User: The target is a plasmid stabilization system protein from Hyphomicrobiales.

Target sequence: MRTLRYTPRSVAQIDRALAYVAAESPRGASNIRARVLTILTMLRERPAAGRPTSRALVRRVVVTPYPYVLDYRVTATEIVVLRFRPAARRPPN

Starting minibinder, 92 residues: SESEKIEKEIYNILLKAYKEAGKPVNEKSKKRAKIMAEAIMRKAKFRKLNPAAIKLLVELYQLLIKHGGDDDPEELKRDNEESEEEDRRERR

Here is the predicted structure of the unmutated complex.
Amino acid sequence: MRTLRYTPRSVAQIDRALAYVAAESPRGASNIRARVLTILTMLRERPAAGRPTSRALVRRVVVTPYPYVLDYRVTATEIVVLRFRPAARRPPN
Amino acid sequence: SESEKIEKEIYNILLKAYKEAGKPVNEKSKKRAKIMAEAIMRKAKFRKLNPAAIKLLVELYQLLIKHGGDDDPEELKRDNEESEEEDRRERR
């Protein structure tokens, strides 16, 4: 089973997202954190679950039901969390 | 000051997380813990976080220490500063 690792950028992005939500809802932020951890546990077992991206070995999952995406790299030995960002949104029309 | 006391408590909690994860408590890990504690306090101030929200951020960093790699402290500091600059620009 692959080792889970985080880049400094991904840590900063997760921290920012949780702080943003926690300002109004600490419980909401706690739920998002729990969902992220569940997804990361699943990715260790199913590293190909995310969608491929244009970058080799880099995949993306949506942190359903929350409007965030998580980008990660799969190597032979690791799952490396690279980015955590709000899901892109387009206005209707 | 109260802010410095809270920051020091967070720093000590994060150092304990390194020890509990079986990771060295050395100059590199101390610098990382300091950077993390400072980043938490800056976010708490910027977003006016209450203690429960601060605790959630501390717990996030505890988990990331447990599962994260041994990142360069200067890279961690740089990435936190970039994230905070993005906060100051604020997206709608």

How does this design sit on the target?

Model: It lies mainly against the target's helices. Binder helix 3 supplies a row of leucines that meet target residues including Val11, Ile14, Leu18 and Ala29. Helix 2 rests near target Ala19, while acidic side chains on helix 4 pair with target Arg9 and Arg16. All structures here are modelled, and the effects on binding are predicted from them, not measured.

User: Would changing the binder's Lys77 to Ala hurt how it sticks to the target?

Model: Yes, it's predicted to hurt. Lys77, on helix 4, has no lasting contact with the target, yet the alanine variant cannot be placed reliably. The contacts don't explain this result. The start remains the working design.

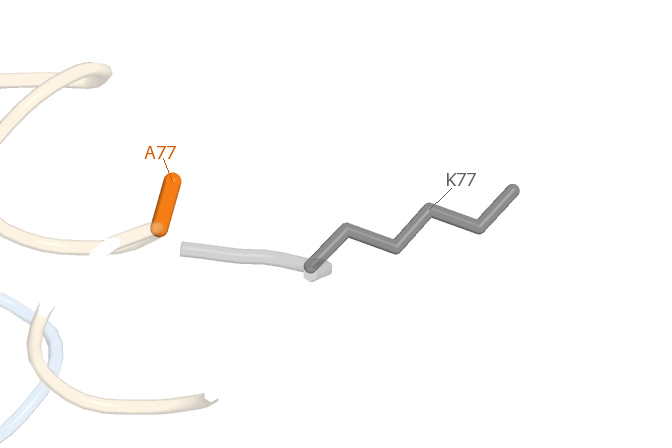
Lys77 to Ala, overlaid on the earlier pose, with the old side chain gray and the new one orange; target residues, blue in other close-ups, are too distant to appear. These views use one predicted model apiece and draw its polar contacts as dashes; the discussion ignores those that don't recur across predictions.

User: Compared with the working design, does Arg47 to Pro improve binding?

Model: No, predicted binding declines. Arg47, on helix 2, rests against target Ala19 and Tyr20, and with proline no convincing bound arrangement emerges. Proline lacks both arginine's reach and a backbone amide hydrogen, so it may sacrifice packing and distort the helix.

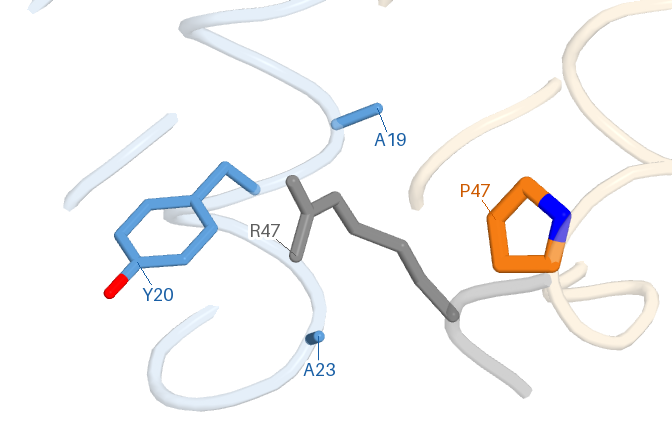
Arg47 to Pro, beside target Ala19, Tyr20 and Ala23.

User: Is Leu57 to Tyr likely to hurt the interaction?

Model: Yes, it's expected to. Leu57, on helix 3, fits against target Leu18 and Ala19, whereas the tyrosine variant has no dependable fit. The larger ring is probably hard to accommodate between these helices.

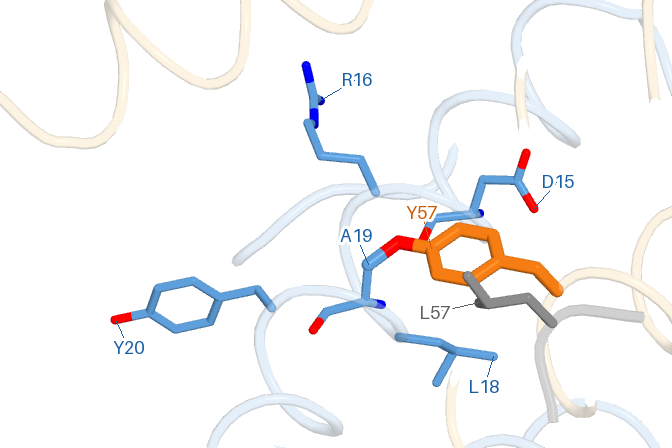
Leu57 to Tyr, with target Asp15, Leu18 and Ala19.

User: Would Asn50 to Met plus Ser83 to Gln tighten or loosen the grip?

Model: Loosen it, by prediction. Asn50, in a loop, only grazes target Pro26, and Ser83, on helix 4, brushes target Ala12 and Arg16. With both lengthened, the binder's placement becomes uncertain. Crowding is possible, but neither edit can be singled out.

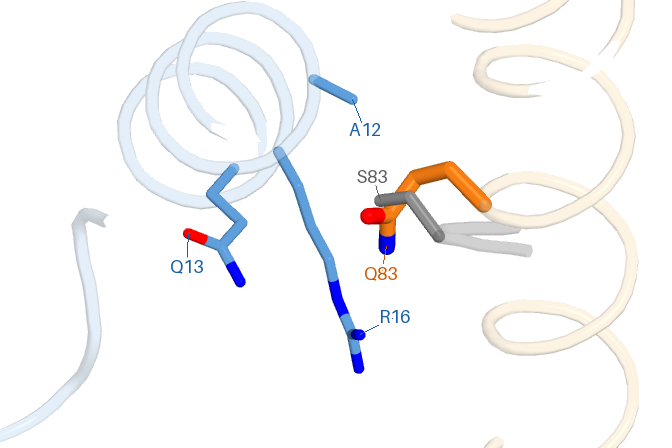
Ser83 to Gln, near target Ala12, Gln13 and Arg16.

User: Does Leu60 to Tyr with Gly69 to Trp give better affinity than the working design has?

Model: No, predicted affinity is about equal. On helix 3, Tyr60 keeps leucine's contacts with target Ile14, Asp15 and Leu18 and adds a hydrogen bond to the backbone of target Val11. Loop residue 69 goes from skimming target Arg5 and Tyr6 to lying against that same valine. However, the binder shifts, and contacts such as Leu63 with target Leu37 disappear. Gains and losses may cancel, and neither edit is kept.

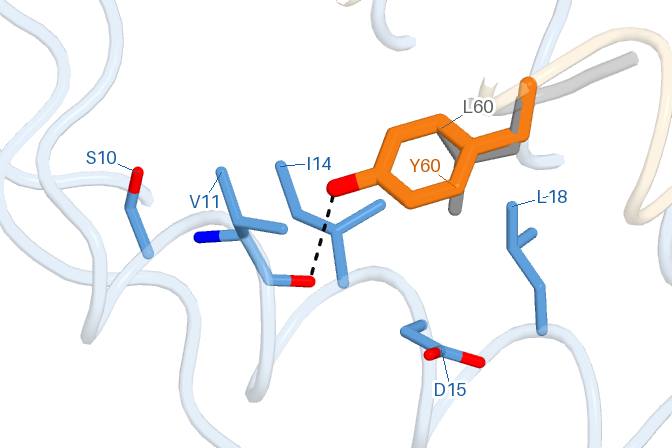
Leu60 to Tyr, among target Val11, Ile14, Asp15 and Leu18.

User: Would Lys43 to Arg together with Leu56 to His make the binder stick less well?

Model: Yes, that's the prediction. Lys43, on helix 2, lies against target Asp15, Arg16 and Ala19, while Leu56, on helix 3, covers target Ala29 and Ser30. The variant yields no trustworthy complex. A polar ring may suit that small patch less than leucine does, though this round cannot separate the edits.

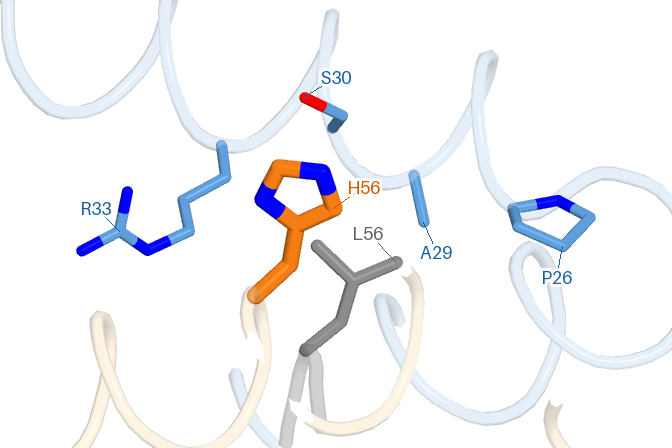
Leu56 to His, facing target Pro26, Ala29, Ser30 and Arg33.

User: Does Glu86 to Asp improve on the working design's binding?

Model: No, computed binding is on a par. Glu86, on helix 4, forms a salt bridge with target Arg16; the shorter aspartate has a backbone hydrogen bond to it instead. Leu49 also picks up target Ala19 and Ala22, perhaps compensating. The working design keeps glutamate.

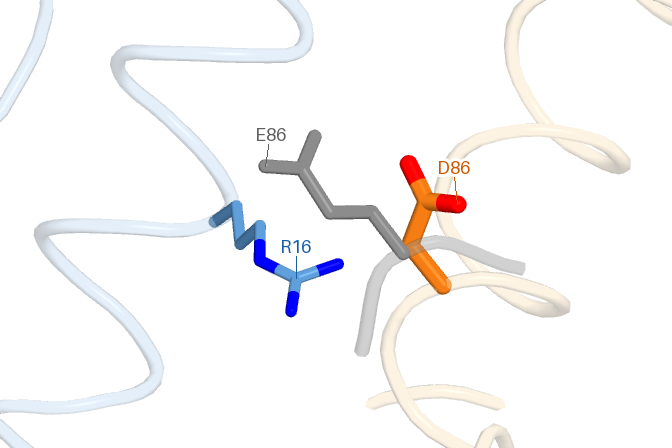
Glu86 to Asp, next to target Arg16.

User: Is Leu56 to Asp likely to harm the interaction?

Model: Yes, harm is predicted. Leucine's packing against target Ala29 and Ser30 gives way to a complex too uncertain to interpret. Burying a carboxylate costs favorable interactions with water, so a preference for a nonpolar side chain here would fit both this result and the histidine round.

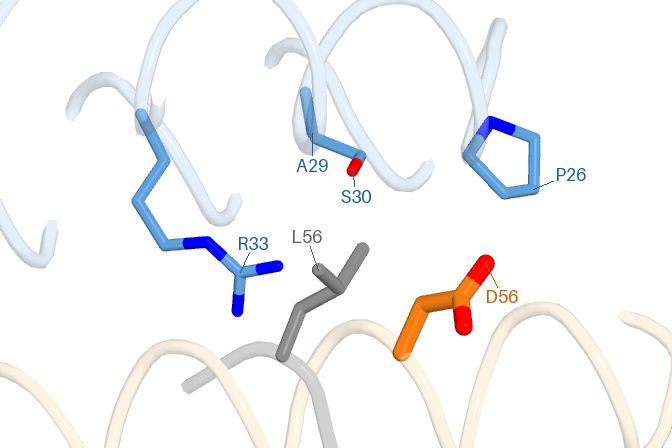
Leu56 to Asp, facing target Pro26, Ala29, Ser30 and Arg33.

User: Would Lys43 to Arg with Ala53 to Gly tighten or loosen the grip?

Model: Tighten it, and by a large predicted margin. Arg43 keeps lysine's packing and adds a salt bridge to target Asp15, despite sitting near the positive target Arg16. On helix 3, Ala53 presses on target Ala22, which Gly53 hardly touches. Leu49 gains target Ala19 and Ala22, although Leu63 loses target Leu37.

Arginine's broad charged tip may reach the aspartate better, and removing a methyl group may let the helices settle together. Neither edit is isolated, and both enter the working design.

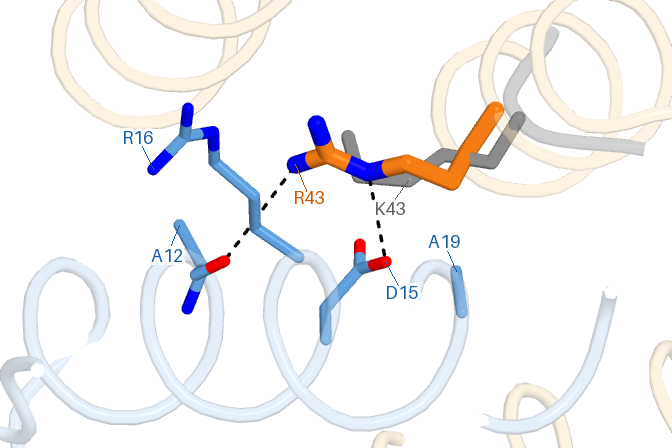
Lys43 to Arg, with target Ala12, Asp15, Arg16 and Ala19.

User: Does Asn80 to Glu give better affinity than this new working design has?

Model: No, predicted affinity is far poorer. Asn80, on helix 4, just brushes target Ala12. Glutamate packs against it but brings a negative charge close to target Asp15, and that repulsion probably outweighs the added contact. His67 also loses a hydrogen bond to the backbone of target Leu4.

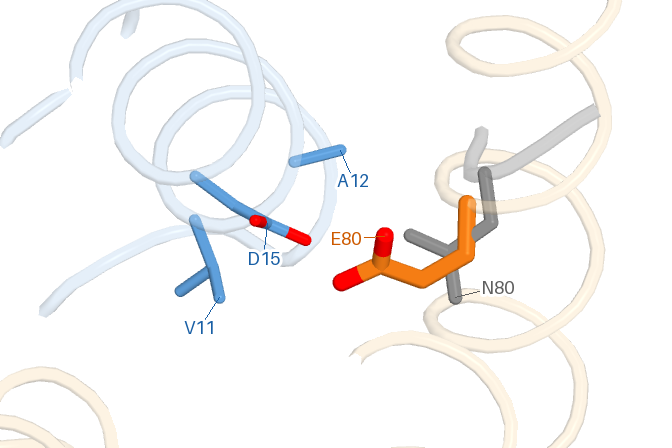
Asn80 to Glu, near target Val11, Ala12 and Asp15.

User: Would Arg47 to Met hurt how the binder sticks?

Model: Yes, it's predicted to hurt badly. Methionine removes a positive charge near target Arg16, yet the variant finds no reliable placement. Since proline also fares worse, arginine's fit against target Ala19 and Tyr20 may matter more than the nearby repulsion.

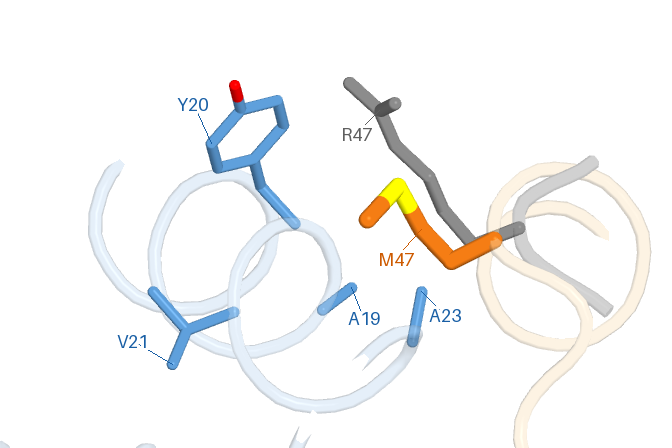
Arg47 to Met, overlaid on the earlier pose, with target Ala19, Tyr20 and Ala23.

User: Is Asp79 to Ala likely to hurt the interaction?

Model: No, it's actually predicted to help. Asp79, on helix 4, makes a salt bridge with target Arg9 and a hydrogen bond to its backbone. Alanine gives up both and sits against target Pro8, while Leu63 regains target Leu37. Alanine favors helices and is easier to bury than a charge, which may repay the lost bonds. The edit joins the working design.

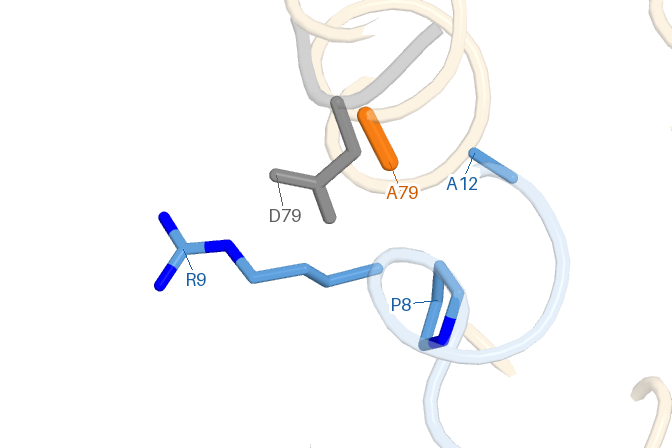
Asp79 to Ala, beside target Pro8, Arg9 and Ala12.

User: Would Arg43 to Lys plus Asp71 to Pro tighten or loosen the grip?

Model: Loosen it, according to the prediction. Lysine still touches target Asp15 but lacks arginine's salt bridge, and Ser83 loses its hold on target Ala12. Loop residue 71 meets target Pro8 either way. That suggests Arg43 matters, although proline could share the blame.

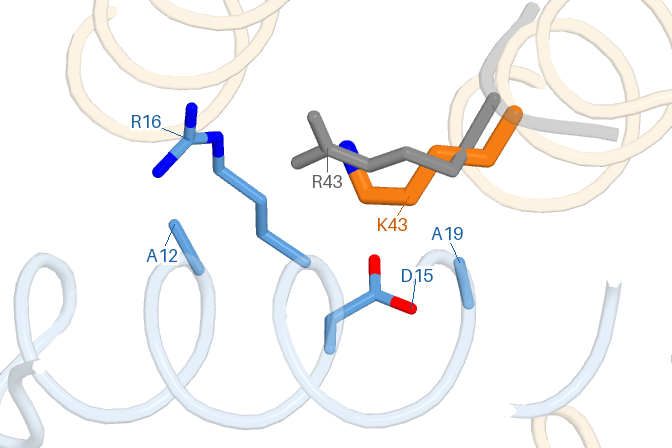
Arg43 to Lys, with target Ala12, Asp15, Arg16 and Ala19.

User: Does His67 to Gln with Leu76 to Val raise affinity above the working design's?

Model: No, modelled affinity is about equal. In the loop, His67 lies against Leu4 and Tyr6 of the target's strand; glutamine contacts only the tyrosine but hydrogen-bonds to it. On helix 4, Val76 meets target Pro8 more fully than leucine does. These look like modest trades, and neither carries forward.

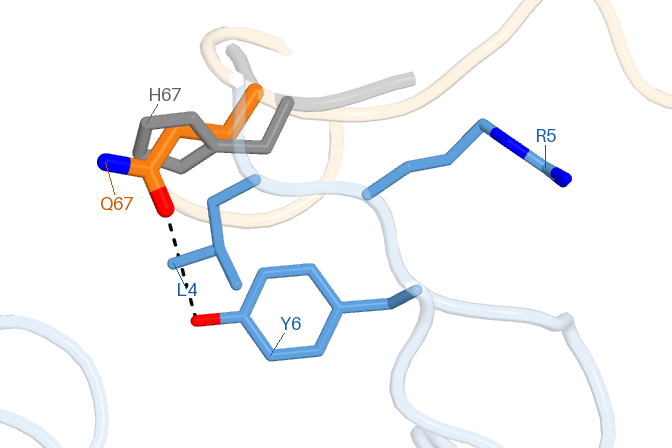
His67 to Gln, along target Leu4, Arg5 and Tyr6.

User: Against the working design, does Gly53 to Phe improve binding?

Model: No, predicted binding declines sharply. Glycine scarcely meets target Ala22 and Pro26, whereas phenylalanine presses against target Ala19 and Ala22. Arg47 rearranges too, gaining target Ala23 but losing target Tyr20. The ring probably acts as a wedge where the helices need to approach closely, so extra contact need not mean a better fit.

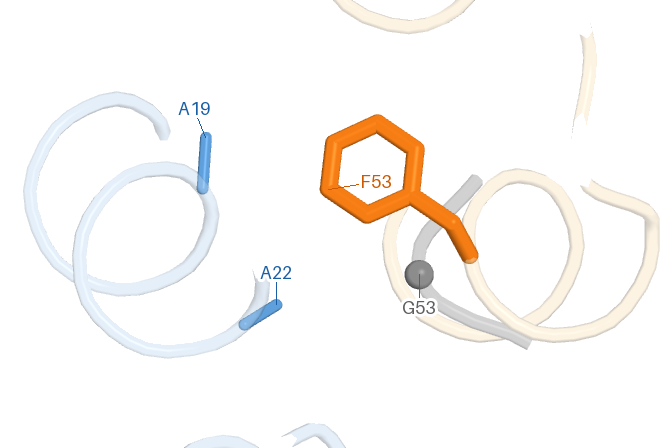
Gly53 to Phe, opposite target Ala19 and Ala22.

User: Are Leu60 to Phe and Asp87 to Glu together likely to hurt the interaction?

Model: No, it's expected to stay about the same. Phe60 retains target Val11 and Ile14 and trades target Asp15 for Leu18. On helix 4, Glu87 still touches target Arg16 but lacks aspartate's salt bridge. As with tyrosine, position 60 seems to tolerate a ring, though each comes with a second edit. The working design is unchanged.

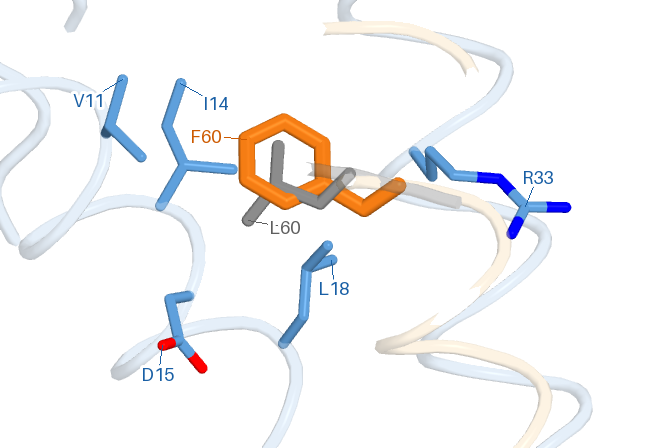
Leu60 to Phe, among target Val11, Ile14, Asp15 and Leu18.

User: Would Leu64 to Tyr tighten or loosen the grip?

Model: Tighten it, the prediction says. On helix 3, both side chains meet target Tyr6 and Val11, but the broader ring may cover them better. Elsewhere, Asp70 gains a salt bridge with target Arg5, and Leu76 settles against target Pro8. This edit is kept.

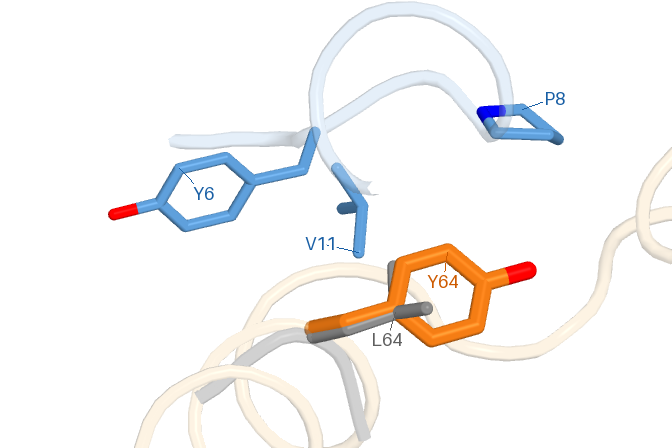
Leu64 to Tyr, with target Tyr6, Pro8 and Val11.

User: Which design ranks highest overall?

Model: The one combining Lys43 to Arg, Ala53 to Gly, Asp79 to Ala and Leu64 to Tyr. Its predicted binding is far better than the start's, and its interface is modelled with confidence.

Final sequence: SESEKIEKEIYNILLKAYKEAGKPVNEKSKKRAKIMAEAIMRRAKFRKLNPAGIKLLVELYQLYIKHGGDDDPEELKRANEESEEEDRRERR

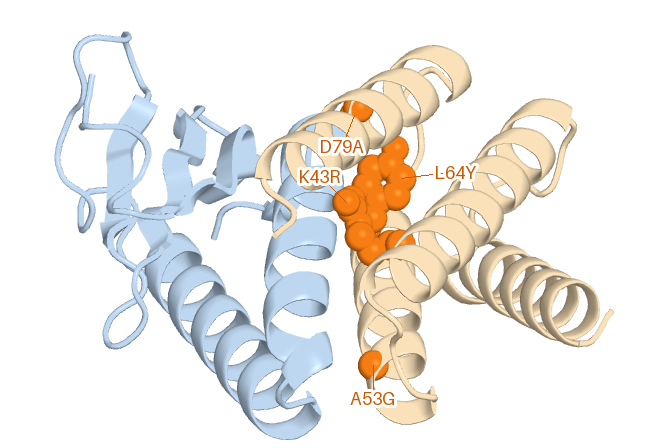
The whole final complex, with the target pale blue, the binder pale orange and side chains that differ from the start as orange spheres.

User: What does this target want from a binder?

Model: The predictions favor a largely nonpolar face on helix 3: Leu56 over target Pro26 and Ala29, Leu57 against target Ala19, leucine or perhaps an aromatic residue at 60, and Tyr64 against target Tyr6 and Val11. They favor small side chains at the apparent tight spots, with Gly53 opposite target Ala22 and Ala79 against target Pro8.

Around that face, they favor Arg43 paired with target Asp15, though it never changes alone, and Arg47 lying on target Ala19 and Tyr20. In the modelled complex, Tyr61 also hydrogen-bonds to target Asp15, while acidic residues meet the target's arginines: Glu59 with target Arg33, Asp70 with target Arg5, Glu82 with target Arg9, and Asp87 and Glu90 with target Arg16.

The predictions argue against bulky rings at 53 or 57, polar side chains at 56, a negative charge at 80, and proline or methionine at 47. They also favor keeping Lys77 over alanine, even though it makes no steady contact with the target.